# A helical minibinder on a beta-flower protein

The starting design was a 68-residue minibinder that laid its first helix across a five-fold beta-flower protein from Flavobacteriaceae.

Target: MKTLKTKMDAILKNSNGQELLFLNQDDITNSSGQKLGYFIENNLYNVSNQKIGYFEKNEIFNNQGQVLGTVKNCDLLNANNQVIMQVDGKSEIDKIKIGTTFFYFLQ

Starting binder: PPATEAEKEFIQIDLYIFIRSKYIAGLKDAEEKAYAERDKILKENPGLDKEEFNRVFLRLLARAKAKA

Binder I17 sat among the target's hydrophobic L20, L21, F105 and L106. Further along helix 1, R20, S21 and I24 also met target F105, while D14 and A25 hydrogen-bonded to target loops. From helix 3, R63 and K67 reached the target's C-terminal L106 and Q107.

Every structure and outcome here was computed, and none was tested experimentally. Each variant was compared with the template, the best design up to that point.

## The middle of helix 1

D14→E, S21→A and I24→N together were a probable large improvement in predicted binding. N24 traded packing on target I52, Y104 and F105 for a hydrogen bond to the Y104 backbone, which suggests this site welcomes a polar group. A21 still touched target F105, and E14 kept the bond to target S31. Binder R20 gained bonds to the target backbone at F103 and Q107. No one mutation could be credited, and all three entered the template.

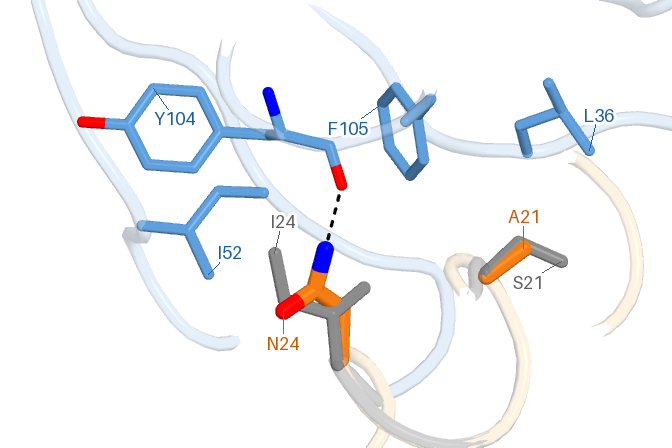
I24→N and S21→A near target L36, I52, Y104 and F105, with old side chains gray, new ones orange and target residues blue. The close-ups each come from a single predicted structure, whose polar contacts are dashed; some don't hold up in repeat predictions, and the text doesn't count them.

The binder carrying R20→L and N24→I was predicted to underperform the template by far, and it could not be placed reliably. Both hydrocarbon side chains lack hydrogen-bond donors, so neither could have served the target backbone at F103, Y104 and Q107 as the old pair had.

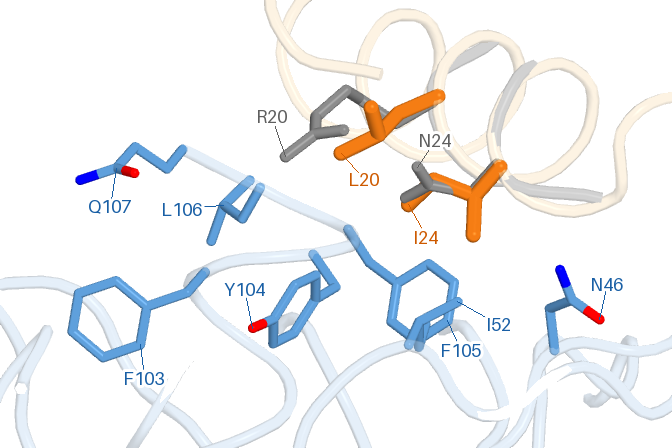
N24→I and R20→L overlaid on the template's pose, near target N46, Y104, F105 and Q107.

In the modelled complex, E14→W, I17→V and A25→M sharply reduced affinity, leaving the binder's position uncertain. Valine may have underfilled the hydrophobic patch, while tryptophan and methionine added bulk beside the loops holding target S31 and S48.

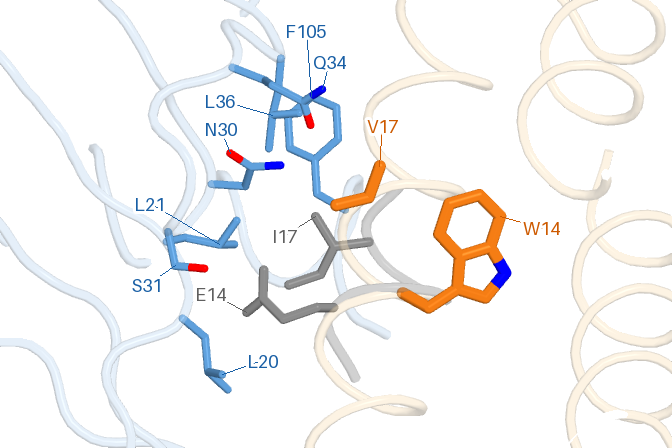
I17→V and E14→W overlaid on the template's pose, near target L20, L21, S31 and F105.

## The rim and the target's C-terminus

With E9→R and K67→G, predicted binding went down steeply, and no dependable pose emerged. Binder E9 had only grazed target N16 and Q18, whereas K67 had packed against and hydrogen-bonded to target Q107. Glycine removes that side chain and tends to weaken helices, but the charge reversal at position 9 could also have mattered.

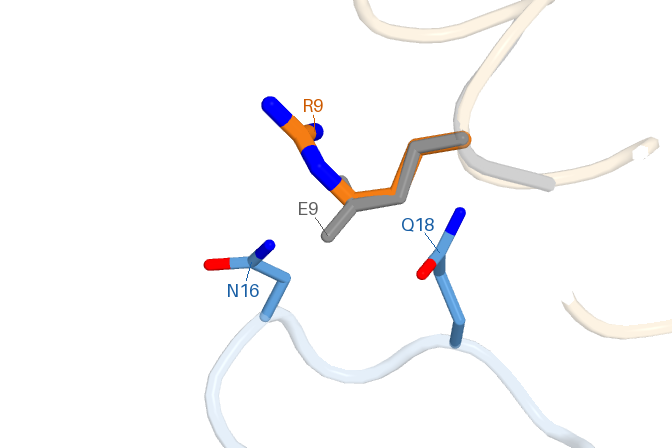
E9→R overlaid on the template's pose, near target N16 and Q18.

With A6→Y and R20→M in place, the binder was expected to bind much worse. Y6 picked up packing and a backbone hydrogen bond with target Q18. M20 still lay against target F105 but lost the arginine's backbone bonds and its packing on Y104, suggesting that a long hydrophobic chain was not enough.

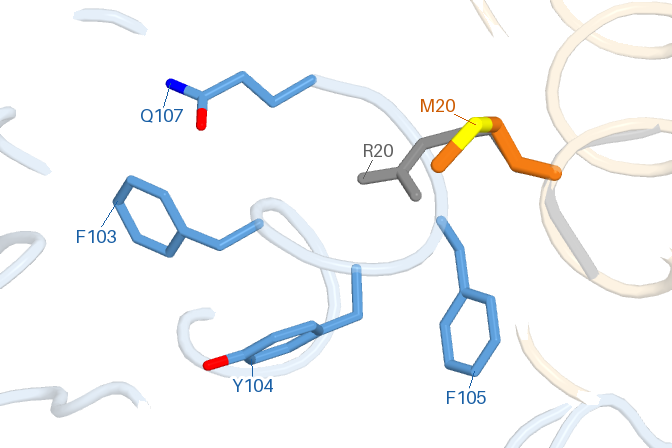
R20→M near target F103, Y104, F105 and Q107.

Y16→V, R20→Q and A25→K pushed predicted binding far downward, with no settled placement. Binder Y16 had covered target L106 and Q107 and bonded to the Q107 backbone, work for which valine is poorly equipped. Glutamine at position 20 offered less reach than arginine and no charge.

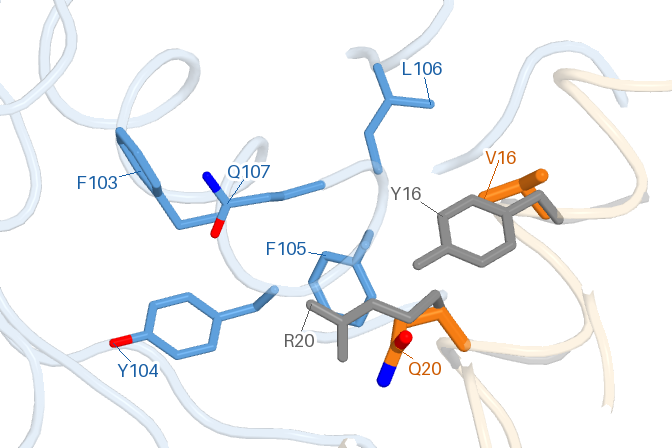
R20→Q and Y16→V overlaid on the template's pose, near target F103 through Q107.

F10→Y, E14→L and R20→K amounted to a probable severe impairment in predicted binding, and the pose was unresolved. Lysine keeps the charge but lacks arginine's broad guanidinium group, which can bridge several backbone oxygens. Leucine also could not have kept the side-chain bond to target S31.

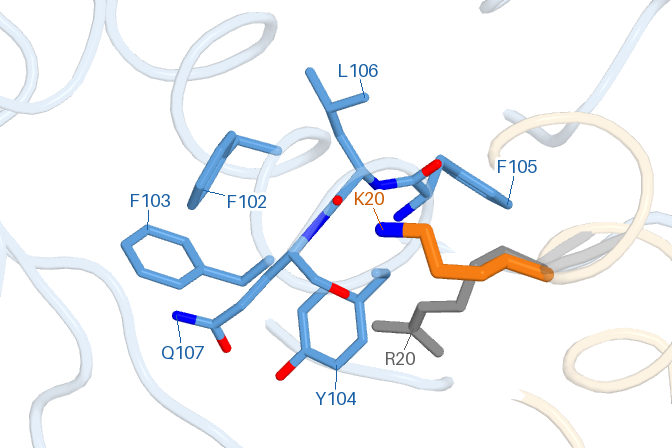
R20→K overlaid on the template's pose, near target F102 through Q107.

The variant with F10→R and A21→S fell short of the template in predicted binding. R10 only brushed target Q18, much as the phenylalanine had. S21 touched target L36 as well as F105, but burying a hydroxyl against hydrophobic residues may have carried a cost.

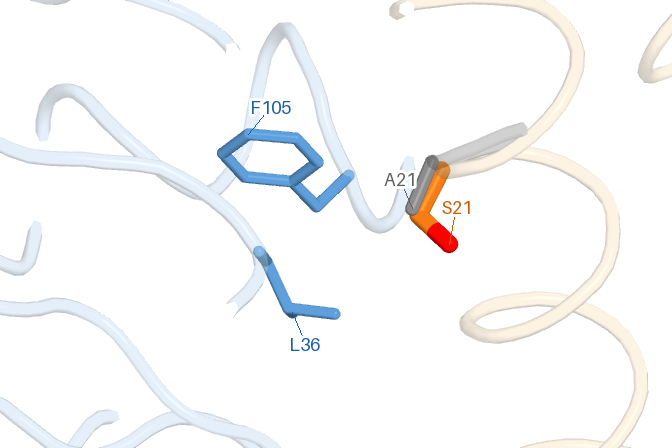
A21→S near target L36 and F105.

E14→D, R63→K and K67→F enhanced the complex's computed affinity and were carried forward. The shorter D14 kept the bond to target S31, K63 skimmed target Q107, and F67 packed against it. Along helix 1, E9 gained a bond to target N16, and F10 and F18 regained packing on target Q18 and Q34, although N24 lost its bond to target Y104. The gain may have come from this reseating of the helix.

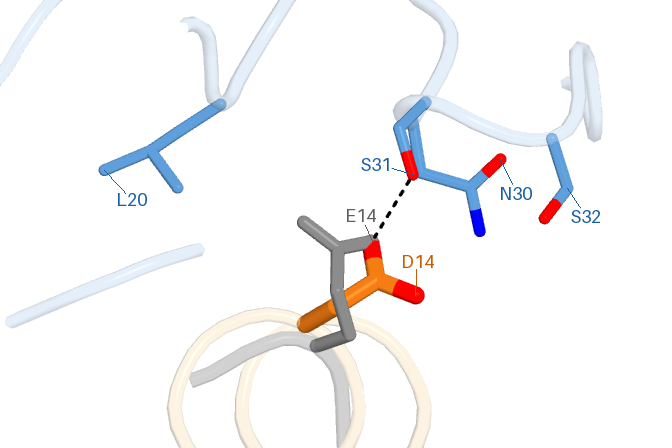
E14→D near target L20, N30, S31 and S32.

## Helix 1 against the target's loops

When D14→E, F18→V and A25→I were made, modelled binding dropped heavily and the pose became doubtful. Glutamate had served at position 14 before, which points toward the other mutations. Valine probably fell short of target Q34, and branched isoleucine may have crowded target N46 and S48, where A25 had nestled.

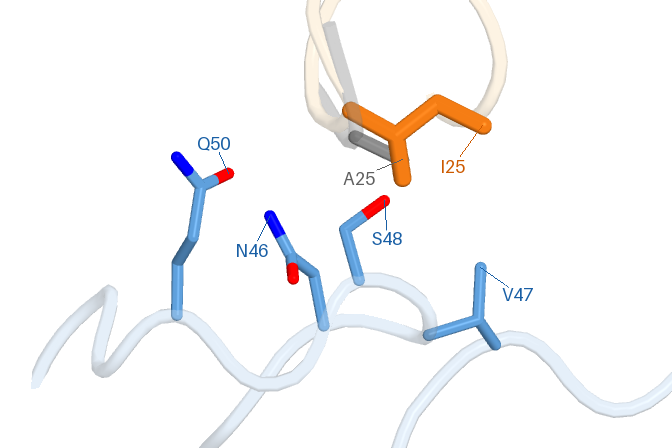
A25→I near target N46, V47, S48 and Q50.

Given F10→W, F18→M and F67→W, the binder was predicted to bind far less well. W10 packed on target E19 and S31 instead of Q18 and L20, and the bonds from binder E9 and D14 disappeared. M18 and W67 kept their partners, with W67 even adding a backbone bond to target Q107, so the larger ring at position 10 was a plausible culprit.

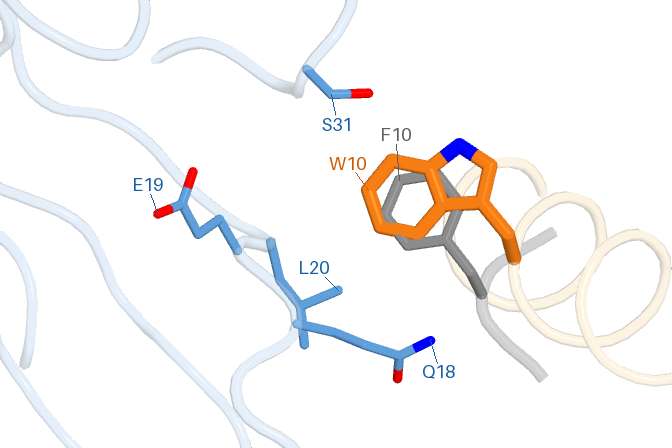
F10→W near target Q18, E19, L20 and S31.

F18→W, A21→P and K63→R drove predicted binding strongly downward. P21 still touched target L36 and F105, but proline breaks a helix's internal hydrogen bonding and may have distorted it. W18 made only glancing contact with target N30 and Q34. R63 bonded to the target's L106 backbone, while binder E9 lost target N16 and F10 lost target L20.

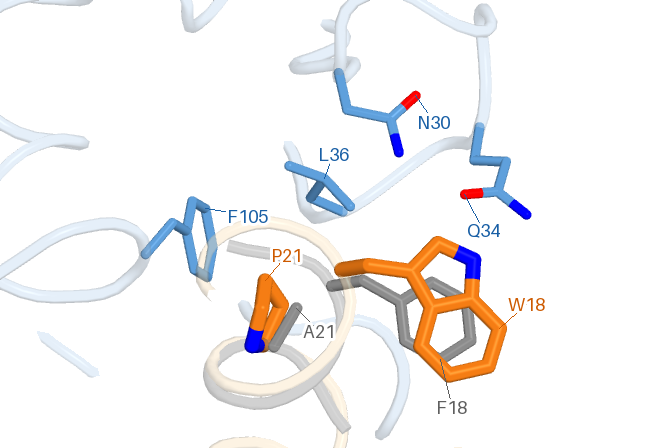
A21→P and F18→W near target N30, Q34, L36 and F105.

D14→H with A25→Y was a probable major setback for computed affinity, yielding no trustworthy pose. Histidine replaced the acid that had bonded to target S31. Tyrosine put a large ring where the binder ran close to target N46 and S48, and may not have fitted.

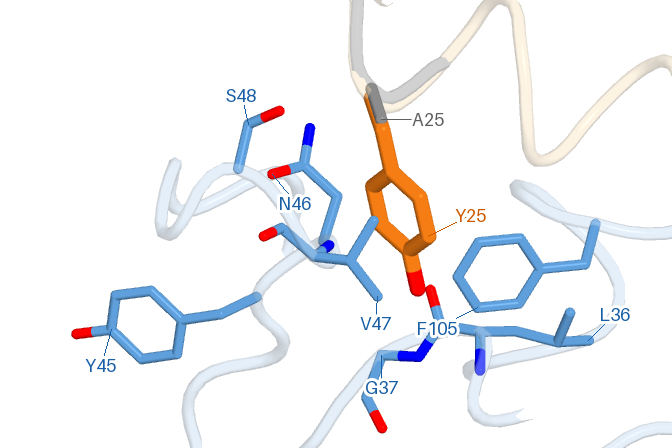
A25→Y overlaid on the template's pose, near target Y45, N46, V47 and S48.

The binder bearing A6→V, Y16→E and I17→T trailed the template badly in predicted binding, and its placement was unclear. Glutamate removed the ring lying on target L106 and put negative charge near the target's C-terminus. Threonine brought a hydroxyl into the hydrophobic patch, another likely penalty.

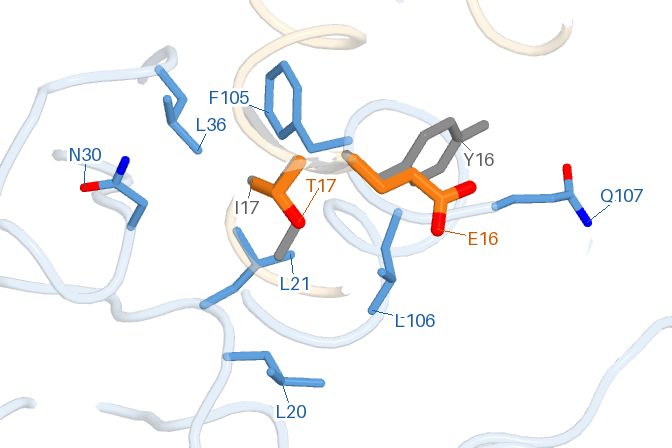
I17→T and Y16→E overlaid on the template's pose, near target L20, L21, F105, L106 and Q107.

D14→M, Y16→Q and N24→H greatly lowered the modelled affinity, and no firm pose was found. In this template, N24 had hydrogen-bonded to target N46 and packed on I52, a fit that histidine's ring may not have reproduced. The variant also gave up the acid facing target S31 and the aromatic cover over L106.

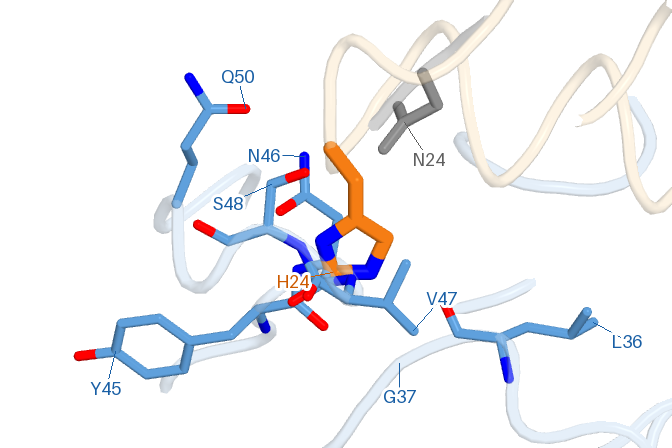
N24→H overlaid on the template's pose, near target Y45, N46, S48 and Q50.

## Around the hydrophobic patch

With I13→A and F67→L, predicted binding went up, and this variant became the template. A13 still packed on target L20, while L67 only skirted Q107. Binder E9 gained a bond to target N14, and N24 returned to the target's Y104 backbone, giving up its side-chain bond to N46 and its contact with I52. Less bulk may have let the helix settle better, though neither mutation was tested alone.

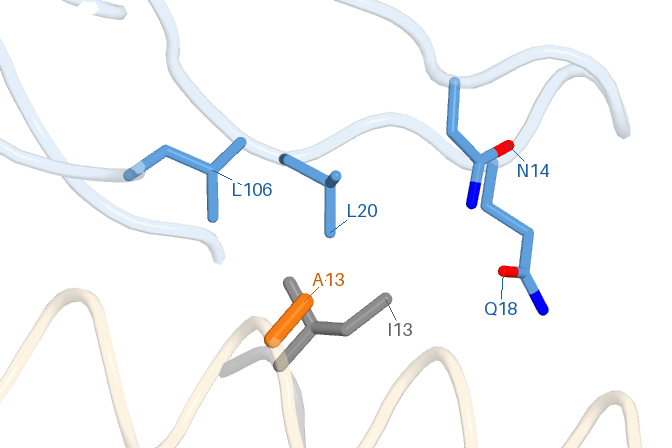
I13→A near target N14, Q18, L20 and L106.

With A13→M and A21→L installed, the binder was expected to bind much more weakly and had no well-defined position. Both alanines had already touched the target, at L20 and at L36 and F105 respectively, so longer side chains may have propped the helix away.

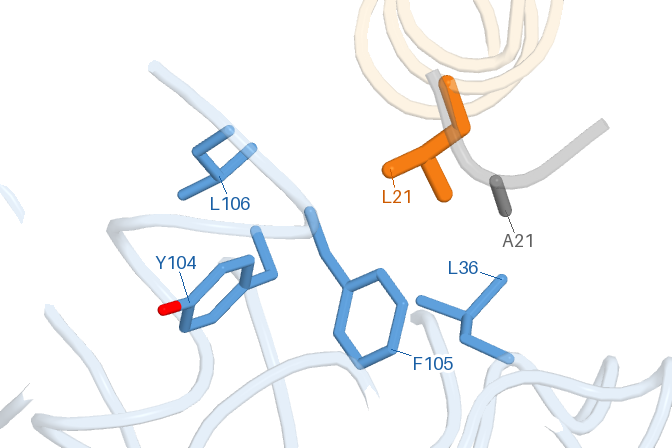
A21→L near target L36, Y104, F105 and L106.

E9→G, Y16→W and A21→G sent computed binding sharply downward, without a reliable pose. The glycines removed the side chains that had met target N14 and N16 and target L36 and F105, and probably loosened the helix. Tryptophan may not have matched tyrosine's bond to the target's Q107 backbone.

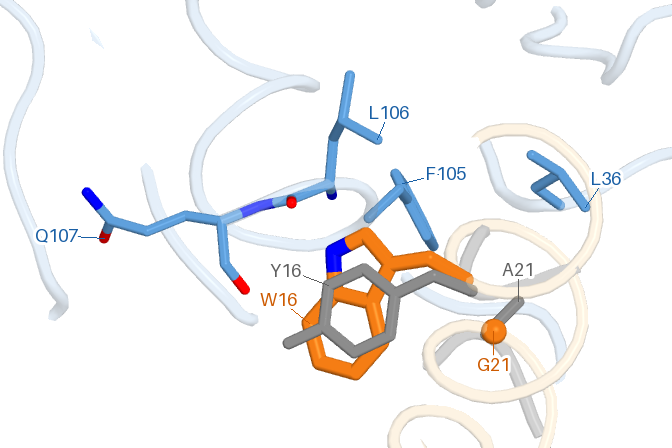
Y16→W and A21→G overlaid on the template's pose, near target L36, F105, L106 and Q107.

E9→Q, I17→W and L67→Q made for a probable large loss of predicted binding, again with an uncertain pose. Tryptophan was probably too large for the space among target L20, L21, F105 and L106. Binder L67 had contributed little contact, but the loss of charge at position 9 could have shared the blame.

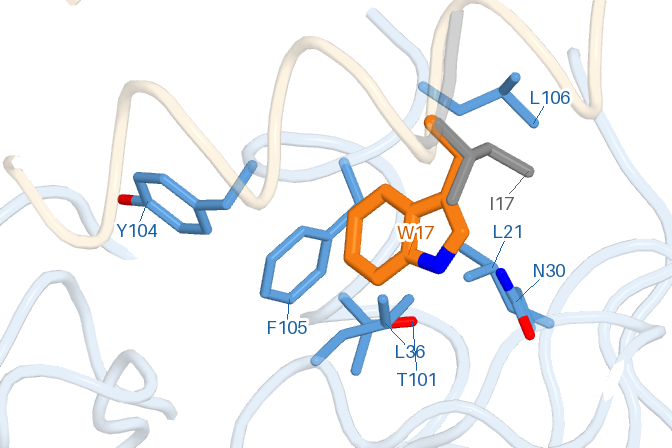
I17→W overlaid on the template's pose, near target L21, L36, F105 and L106.

## What the target asks of a binder

The best design was the I13→A, F67→L variant, which differed from the start by I13→A, S21→A, I24→N, R63→K and K67→L. It was predicted to bind far better than the starting design, with a confidently modelled interface.

Final binder: PPATEAEKEFIQADLYIFIRAKYNAGLKDAEEKAYAERDKILKENPGLDKEEFNRVFLRLLAKAKALA

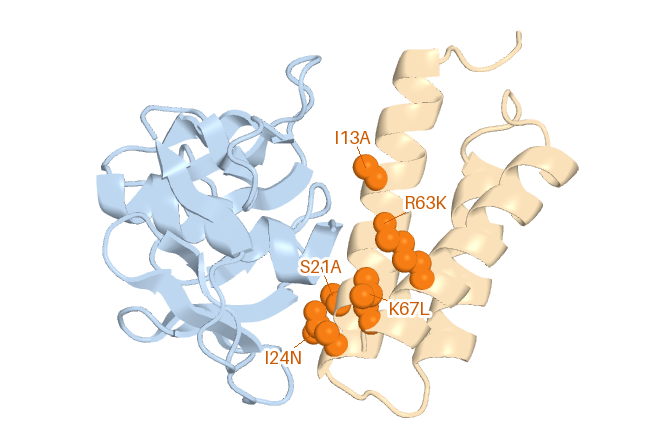
The whole final complex, with the target pale blue, the binder pale orange and side chains that differ from the start as orange spheres.

Because mutations always came in groups, preferences at single positions remain inferences. The predictions favored an interface carried by helix 1: a medium-sized hydrophobic I17 in the target's patch, R20 bonding to the target backbone at F103, Y104 and Q107, and Y16 lying over target L106 and Q107.

Around that core, they favored alanine at binder positions 13, 21 and 25, a compact polar asparagine at 24, and phenylalanine at 10 and 18. Acids suited positions 9 and 14, facing the target's asparagine loop and S31. Helix 3 touched the target only lightly and accepted several side chains at 63 and 67.

The predictions argued against replacing binder Y16, I17 or R20, adding bulk at 21 or 25, and putting proline or glycine into the binding helix.